Scientist: The target is the IPT/TIG domain of the human macrophage-stimulating protein receptor: PVLIAVQPLFGPRAGGTCLTLEGQSLSVGTSRAVLVNGTECLLARVSEGQLLCATPPGATVASVPLSLQVGGAQVPGSWTFQYR

The starting minibinder is: SSPMSPRERRALRAFVALHAGQISMDEYDRRTDEEARRAVLRFIAEAGRLGFVVTRRWIRSYESPEEAARSLIEQVRRRRAQ

Co-folded model of the target and the binder:
């Protein structure tokens, strides 16, 4: 699977930012997880090209890691999300 | 704060069942539509703003996804009343 874009890359600390993750082969396998600073961003849409979730609350104003795992393996890429 | 419509409640239950591992991605897609999926996201985000972060672990701590969904709705209702 390939992760091509994540939008937006920023949002309020309170959470609730609707993240759109775009890519290829995003729906393969039986499991996938989007993590924002280690906290799952539970998916409300899963397709071959798009995932949607809402950001959880952030503890502080910071840029934090954003990752996608498919089948327990991290999809390559160095993405960050900025809590403002 | 508006209560969820029946269509939105069905989508929330499907969302919970998906993350409980009880239904497949294809089944979830059949049970939901884009408008309802976004309503579910707004509801989950509101739960988080009210101090309740919905996680896969929490969902799977229930014996059934129906119980988890009911509990989630009750948690949000209770917190809104604070």
């Amino acid at each position: 699977p390939v992760l091509i874009a994540v939008q937006p890359l920023f949002g309020p600390r309170a959470g609730g930012t609707c993240l759109t993750l775009e890519g290829q082969s995003l729906s393969v396998g039986t499991s996938r997880a989007v993590l924002v600073n280690g906290t799952e961003c539970l998916l409300a849409r899963v397709s071959e090209g798009q995932l949607l979730c809402a950001t959880p609350p952030g503890a502080t104003v910071a840029s934090v890691p954003l990752s996608l795992q498919v089948g327990g393996a991290q999809v390559p890429g160095s993405w960050t999300f900025q809590y403002r | 704060s508006s209560p969820m419509s029946p269509r939105e409640r069905r989508a929330l239950r499907a969302f919970v069942a998906l993350h409980a591992g009880q239904i497949s991605m294809d089944e979830y897609d059949r049970r939901t539509d884009e408008e309802a999926r976004r309503a579910v996201l707004r509801f989950i985000a509101e739960a988080g703003r009210l101090g309740f972060v919905v996680t896969r672990r929490w969902i799977r701590s229930y014996e059934s996804p129906e119980e988890a969904a009911r509990s989630l709705i009750e948690q949000v209702r209770r917190r809104r009343a604070q």

All structures and outcomes here are computational predictions, untested by experiment.

What happens on changing binder histidine 19 to glutamine? The histidine rests against target Leu42 and Leu43 and hydrogen-bonds to the Leu43 backbone.

Colleague: Predicted binding is greatly reduced, and the binder has no reliable placement. Glutamine can form hydrogen bonds, but probably cannot reproduce the ring's fit against this loop.

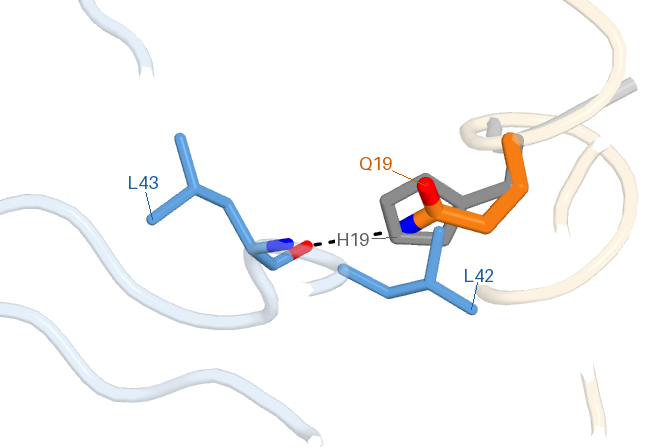
Histidine 19 to glutamine near target Leu42 and Leu43, with the old binder overlaid on the new pose, old side chain gray, new orange and target residues blue. Dashes in these pictures mark polar contacts in a single prediction; the text counts only contacts that most of the models share.

Scientist: What about leucine 41 to arginine with arginine 70 to aspartate? Binder Leu41 sits against target Ala44, Leu52, Cys53 and Ala54, while Arg70 has no lasting contact.

Colleague: This variant is predicted to bind far worse than the start, with no dependable docking. Forcing a charge onto that nonpolar strand surface is the likely cause, though the edits are not separated.

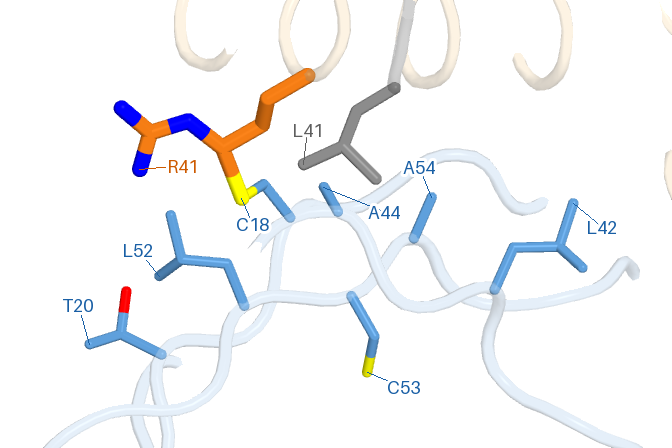
Leucine 41 to arginine, with target Ala44, Leu52, Cys53 and Ala54.

Scientist: And methionine 25 to glutamate with tyrosine 28 to phenylalanine, in helix 2? The methionine touches target Val46, and the tyrosine meets target Ala44, hydrogen-bonding to its backbone.

Colleague: Predicted binding is greatly improved, making this the current lead. Binder Glu25 keeps the Val46 contact and adds a salt bridge to target Arg32. Binder Phe28 still meets Ala44, without the hydrogen bond. The charge pair plausibly helps, but either edit could contribute.

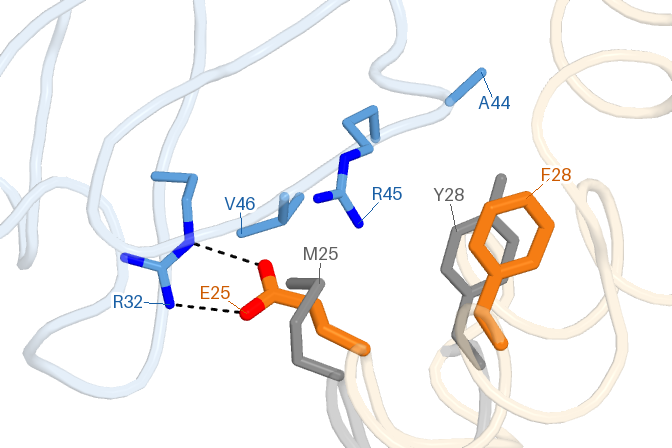
Methionine 25 to glutamate and tyrosine 28 to phenylalanine, with target Arg32, Ala44, Arg45 and Val46.

Scientist: Binder Gly48, in helix 3, only grazes target Pro57. How does glycine 48 to aspartate fare?

Colleague: It is computed to be strongly unfavorable. The aspartate lies against Pro57, and binder Arg38 reaches target Cys18 and Thr20, but binder His19, Ala45 and Val53 lose their packing with target Leu43, Gly16 and Pro57, respectively. A carboxylate without a charged partner may unsettle the interface.

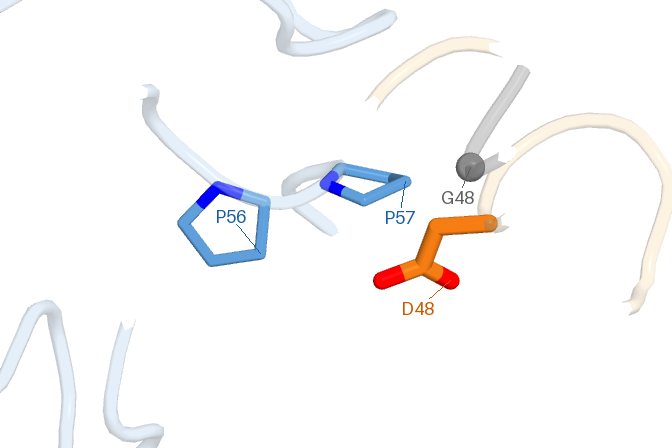
Glycine 48 to aspartate, with target Pro56 and Pro57.

Scientist: Suppose we combine phenylalanine 15 to valine, glutamate 25 to isoleucine, glycine 48 to leucine and valine 53 to isoleucine. On the target, the phenylalanine touches Leu42 and Ala44, the glutamate Arg32 and Val46, and the valine Pro57, which the glycine grazes.

Colleague: Predicted binding is reduced. Binder Val15 retains only Ala44, Ile25 cannot form the salt bridge, and Ile53 leaves Pro57, although Leu48 reaches target Ala54. Losing the aromatic ring and charge pair could explain it, but no edit is isolated.

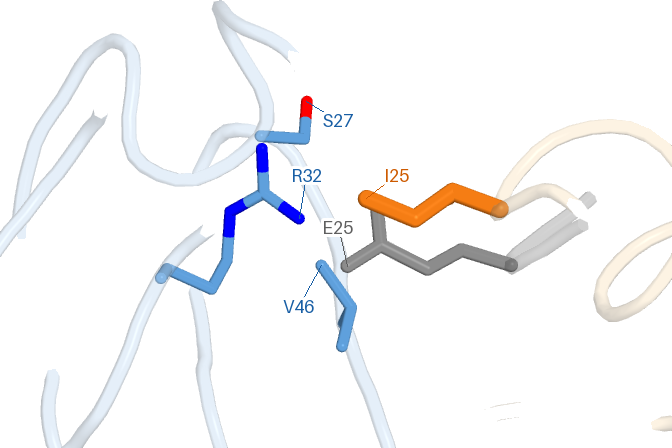
Glutamate 25 to isoleucine, with target Ser27, Arg32 and Val46.

Scientist: What of aspartate 33 to serine with glutamine 75 to alanine? Neither binder residue consistently touches the target.

Colleague: The pair is predicted to impair binding. The replacements make no stable contacts either, so the interface offers no explanation.

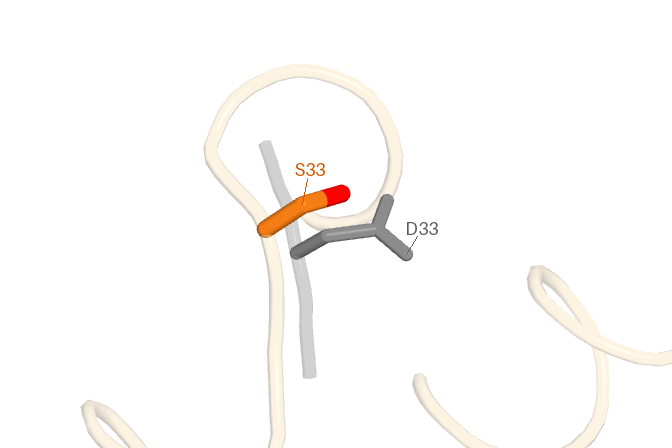
Aspartate 33 to serine, with no target residue close enough to show.

Scientist: How about histidine 19 to aspartate, where the binder's ring meets target Leu42 and Leu43?

Colleague: That is predicted to bind much worse than the current lead, and its position on the target is uncertain. As with glutamine, the ring's combination of packing and backbone hydrogen bonding seems hard to replace.

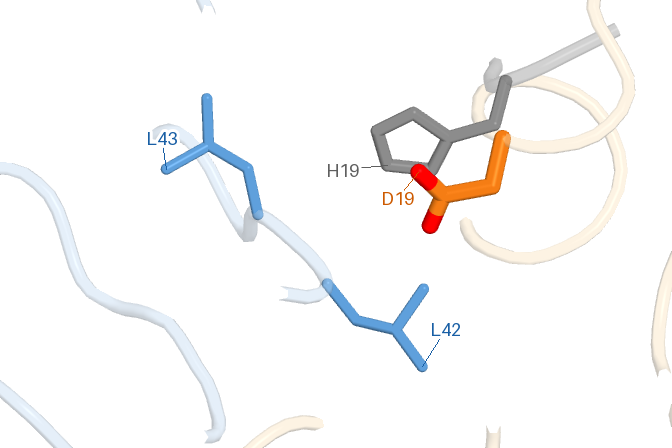
Histidine 19 to aspartate, with target Leu42 and Leu43.

Scientist: And glycine 48 to tyrosine, at the binder position that just brushes target Pro57?

Colleague: Predicted binding is improved, and this becomes the current lead. The tyrosine spreads across target Gly15, Ala54, Thr55, Pro56 and Pro57. Its large, uncharged ring probably covers surface that glycine leaves open, without the cost of burying aspartate's charge.

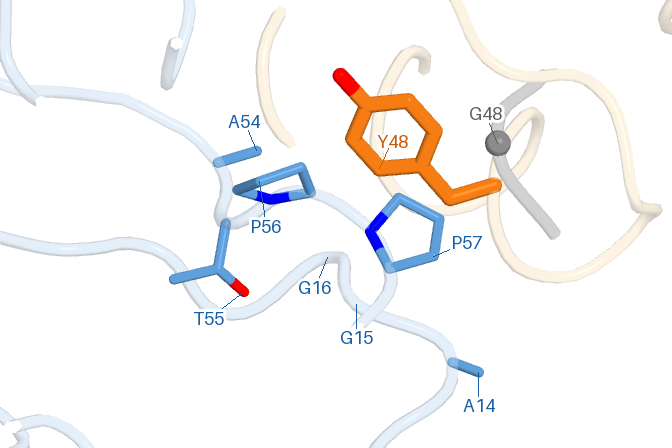
Glycine 48 to tyrosine, with target Gly15 and Ala54 through Pro57.

Scientist: Consider proline 6 to glutamate, glutamate 25 to histidine, leucine 41 to alanine and tyrosine 48 to arginine. The proline has no regular target contact, the glutamate pairs with target Arg32, and the leucine and tyrosine cover neighboring patches around target Ala54.

Colleague: Together they are computed to be highly unfavorable. Binder His25 hydrogen-bonds to Arg32 in place of the salt bridge, and Ala41 misses target Ala44 and Leu52. Binder Arg48 bonds to the target's Glu40 backbone but keeps only Pro57 from the tyrosine's patch, while Glu6 stays unengaged. Thinner nonpolar coverage is a plausible cause, though the blame cannot be divided.

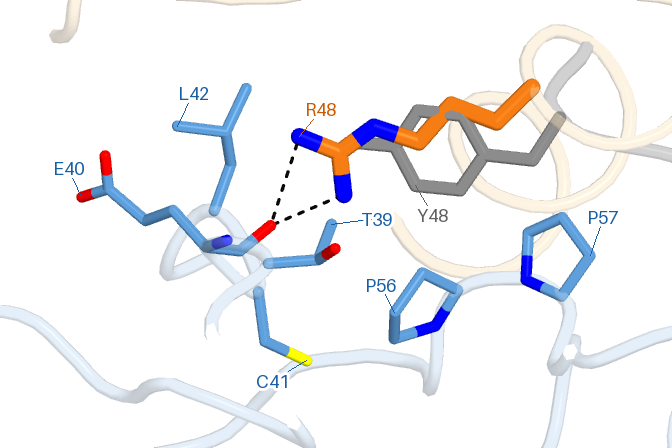
Tyrosine 48 to arginine near target Glu40, Pro56 and Pro57, with the old binder overlaid on the new pose.

Scientist: What if aspartate 29 to leucine accompanies tyrosine 48 to arginine? The aspartate skims target Arg45, and the tyrosine covers target Gly15 and Ala54 through Pro57.

Colleague: Predicted binding is sharply reduced, with no trustworthy bound arrangement. Both arginine variants and the earlier aspartate suggest that charge suits binder position 48 poorly, although arginine is never tried alone.

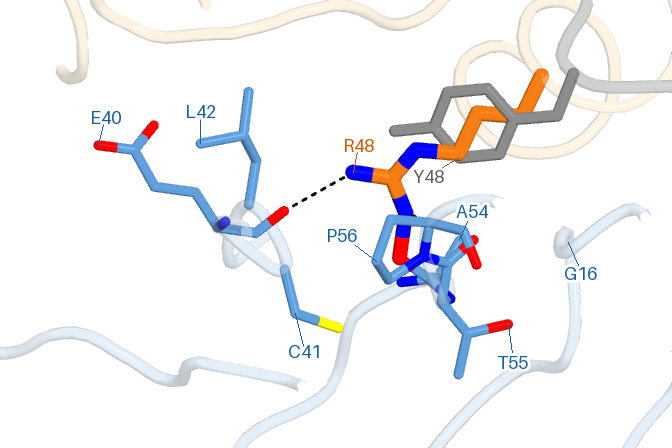
Tyrosine 48 to arginine, with target Gly16, Glu40, Leu42, Ala54 and Pro56.

Scientist: Binder Arg37 lies against the like-charged target Arg45, and binder Arg56 forms a salt bridge with target Glu40. What do arginine 37 to phenylalanine and arginine 56 to glutamine do?

Colleague: The variant is predicted to bind worse. The phenylalanine still meets Arg45, but the glutamine only brushes target Glu40 and Leu42. Losing the salt bridge may outweigh any relief from repulsion.

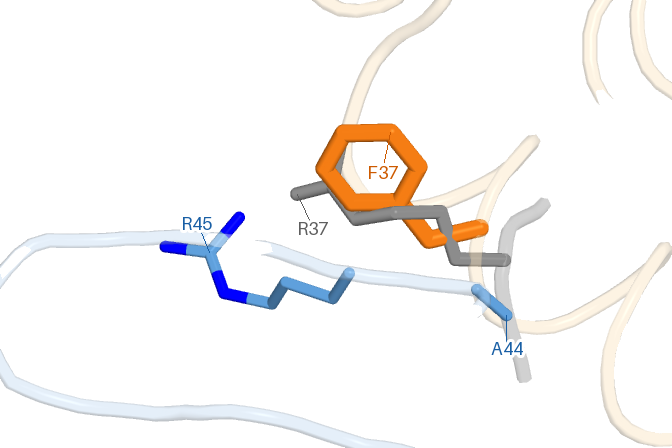
Arginine 37 to phenylalanine, with target Ala44 and Arg45.

Scientist: And tyrosine 48 to methionine alone, replacing the ring that spans target Gly15 and Ala54 through Pro57?

Colleague: Predicted binding is essentially unchanged, so the current lead keeps tyrosine. Methionine touches target Gly16 and Ala54, while elsewhere binder Asp26 gains a salt bridge to target Arg45. An aromatic ring appears unnecessary here, though that distant shift may compensate.

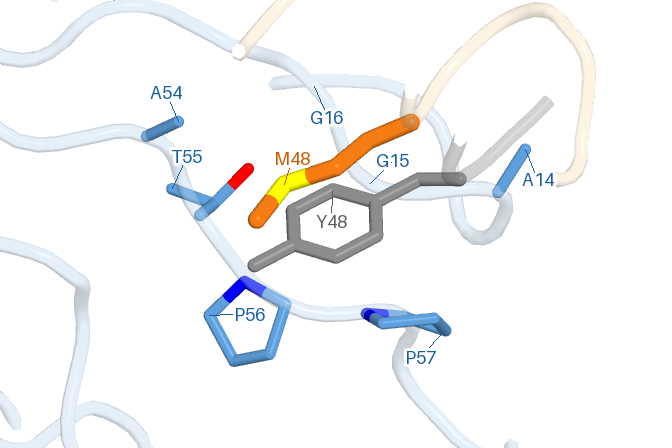
Tyrosine 48 to methionine, with target Gly15, Gly16, Ala54 and Pro57.

Scientist: Take aspartate 29 to asparagine, tyrosine 48 to isoleucine, valine 53 to proline and isoleucine 73 to leucine. The aspartate grazes target Arg45, the tyrosine covers that same patch, the valine touches target Pro57, and binder Ile73 has no stable contact.

Colleague: This combination is predicted to improve binding and becomes the current lead. Binder Asn29 hydrogen-bonds to the target's Val46 backbone, and Ile48 fits against target Gly15, Gly16, Ala54 and Pro57. Binder Pro53 keeps the Pro57 contact, and Leu73 remains unengaged. Binder Arg38 and Arg49 also gain hydrogen bonds, to target Gln50 and the Gly16 backbone respectively. Added polar contacts around preserved nonpolar packing may explain the gain, which belongs to the whole set.

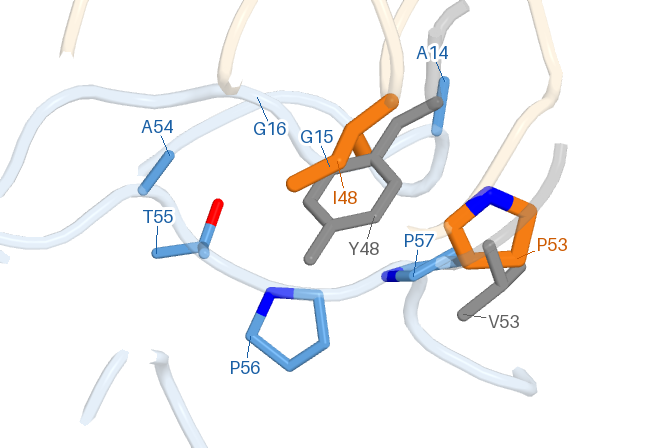
Tyrosine 48 to isoleucine and valine 53 to proline, with target Gly15, Gly16, Ala54 and Pro57.

Scientist: What about proline 3 to alanine, isoleucine 48 to methionine, serine 71 to alanine and arginine 79 to lysine? Only the isoleucine consistently touches the target, at Gly15, Gly16, Ala54 and Pro57.

Colleague: They are computed to be unfavorable. The methionine trades target Gly16 and Ala54 for Ala14 and Pro56, and binder Asn29 and Arg38 lose their hydrogen bonds. A longer, flexible side chain may seat the helix differently, but methionine matches tyrosine earlier, and the other edits could matter.

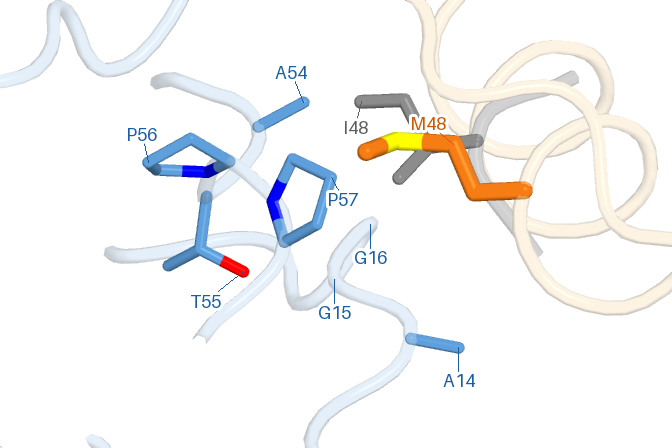
Isoleucine 48 to methionine, with target Ala14, Gly15, Pro56 and Pro57.

Scientist: And arginine 38 to aspartate with arginine 57 to alanine? Binder Arg38 hydrogen-bonds to target Gln50 and leans on target Leu52, while Arg57 has no persistent contact.

Colleague: Predicted binding is about the same, and the current lead stays. The aspartate loses the hydrogen bond and only skims Leu52, suggesting those arginine contacts are dispensable.

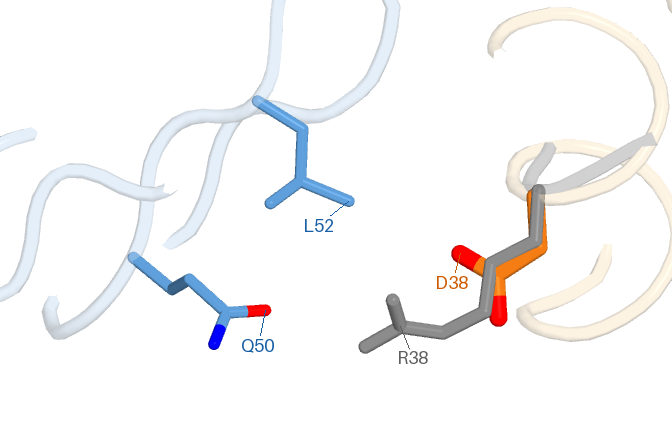
Arginine 38 to aspartate, with target Gln50 and Leu52.

Scientist: Which design comes out best overall?

Colleague: The one carrying methionine 25 to glutamate, tyrosine 28 to phenylalanine, aspartate 29 to asparagine, glycine 48 to isoleucine, valine 53 to proline and isoleucine 73 to leucine. It is predicted to bind far better than the start, with a confidently modelled interface.

Its sequence is: SSPMSPRERRALRAFVALHAGQISEDEFNRRTDEEARRAVLRFIAEAIRLGFPVTRRWIRSYESPEEAARSLLEQVRRRRAQ

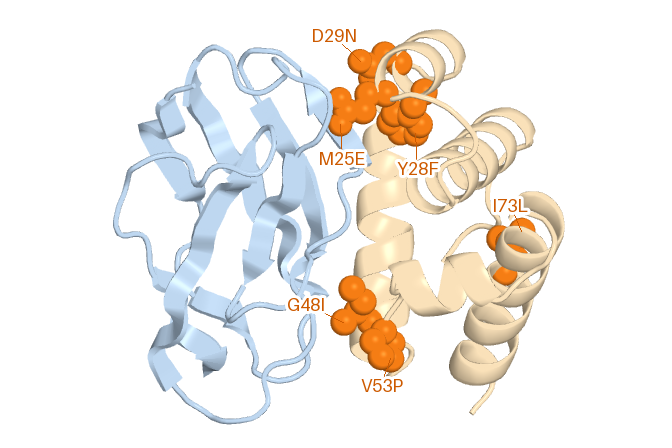
The final complex, with the target pale blue, the binder pale orange and side chains that differ from the start as orange spheres.

Scientist: So what does this target want from a binder?

Colleague: The predictions favor a nonpolar center edged with polar partners. The clearest evidence, from single edits, supports histidine at binder position 19, against target Leu42 and Leu43, and a sizeable uncharged side chain at 48, near target Ala54. Tyrosine, methionine and isoleucine can each serve there, depending on the accompanying edits.

Combined edits point more tentatively to binder Phe15 and Leu41 for nonpolar packing around target Ala44, binder Glu25 and Arg56 for salt bridges to target Arg32 and Glu40, and binder Asn29 for a hydrogen bond to the target's Val46 backbone. The predictions argue against replacing binder His19 with glutamine or aspartate, putting charge at 41 or 48, shrinking Phe15 or Leu41, and giving up either salt bridge.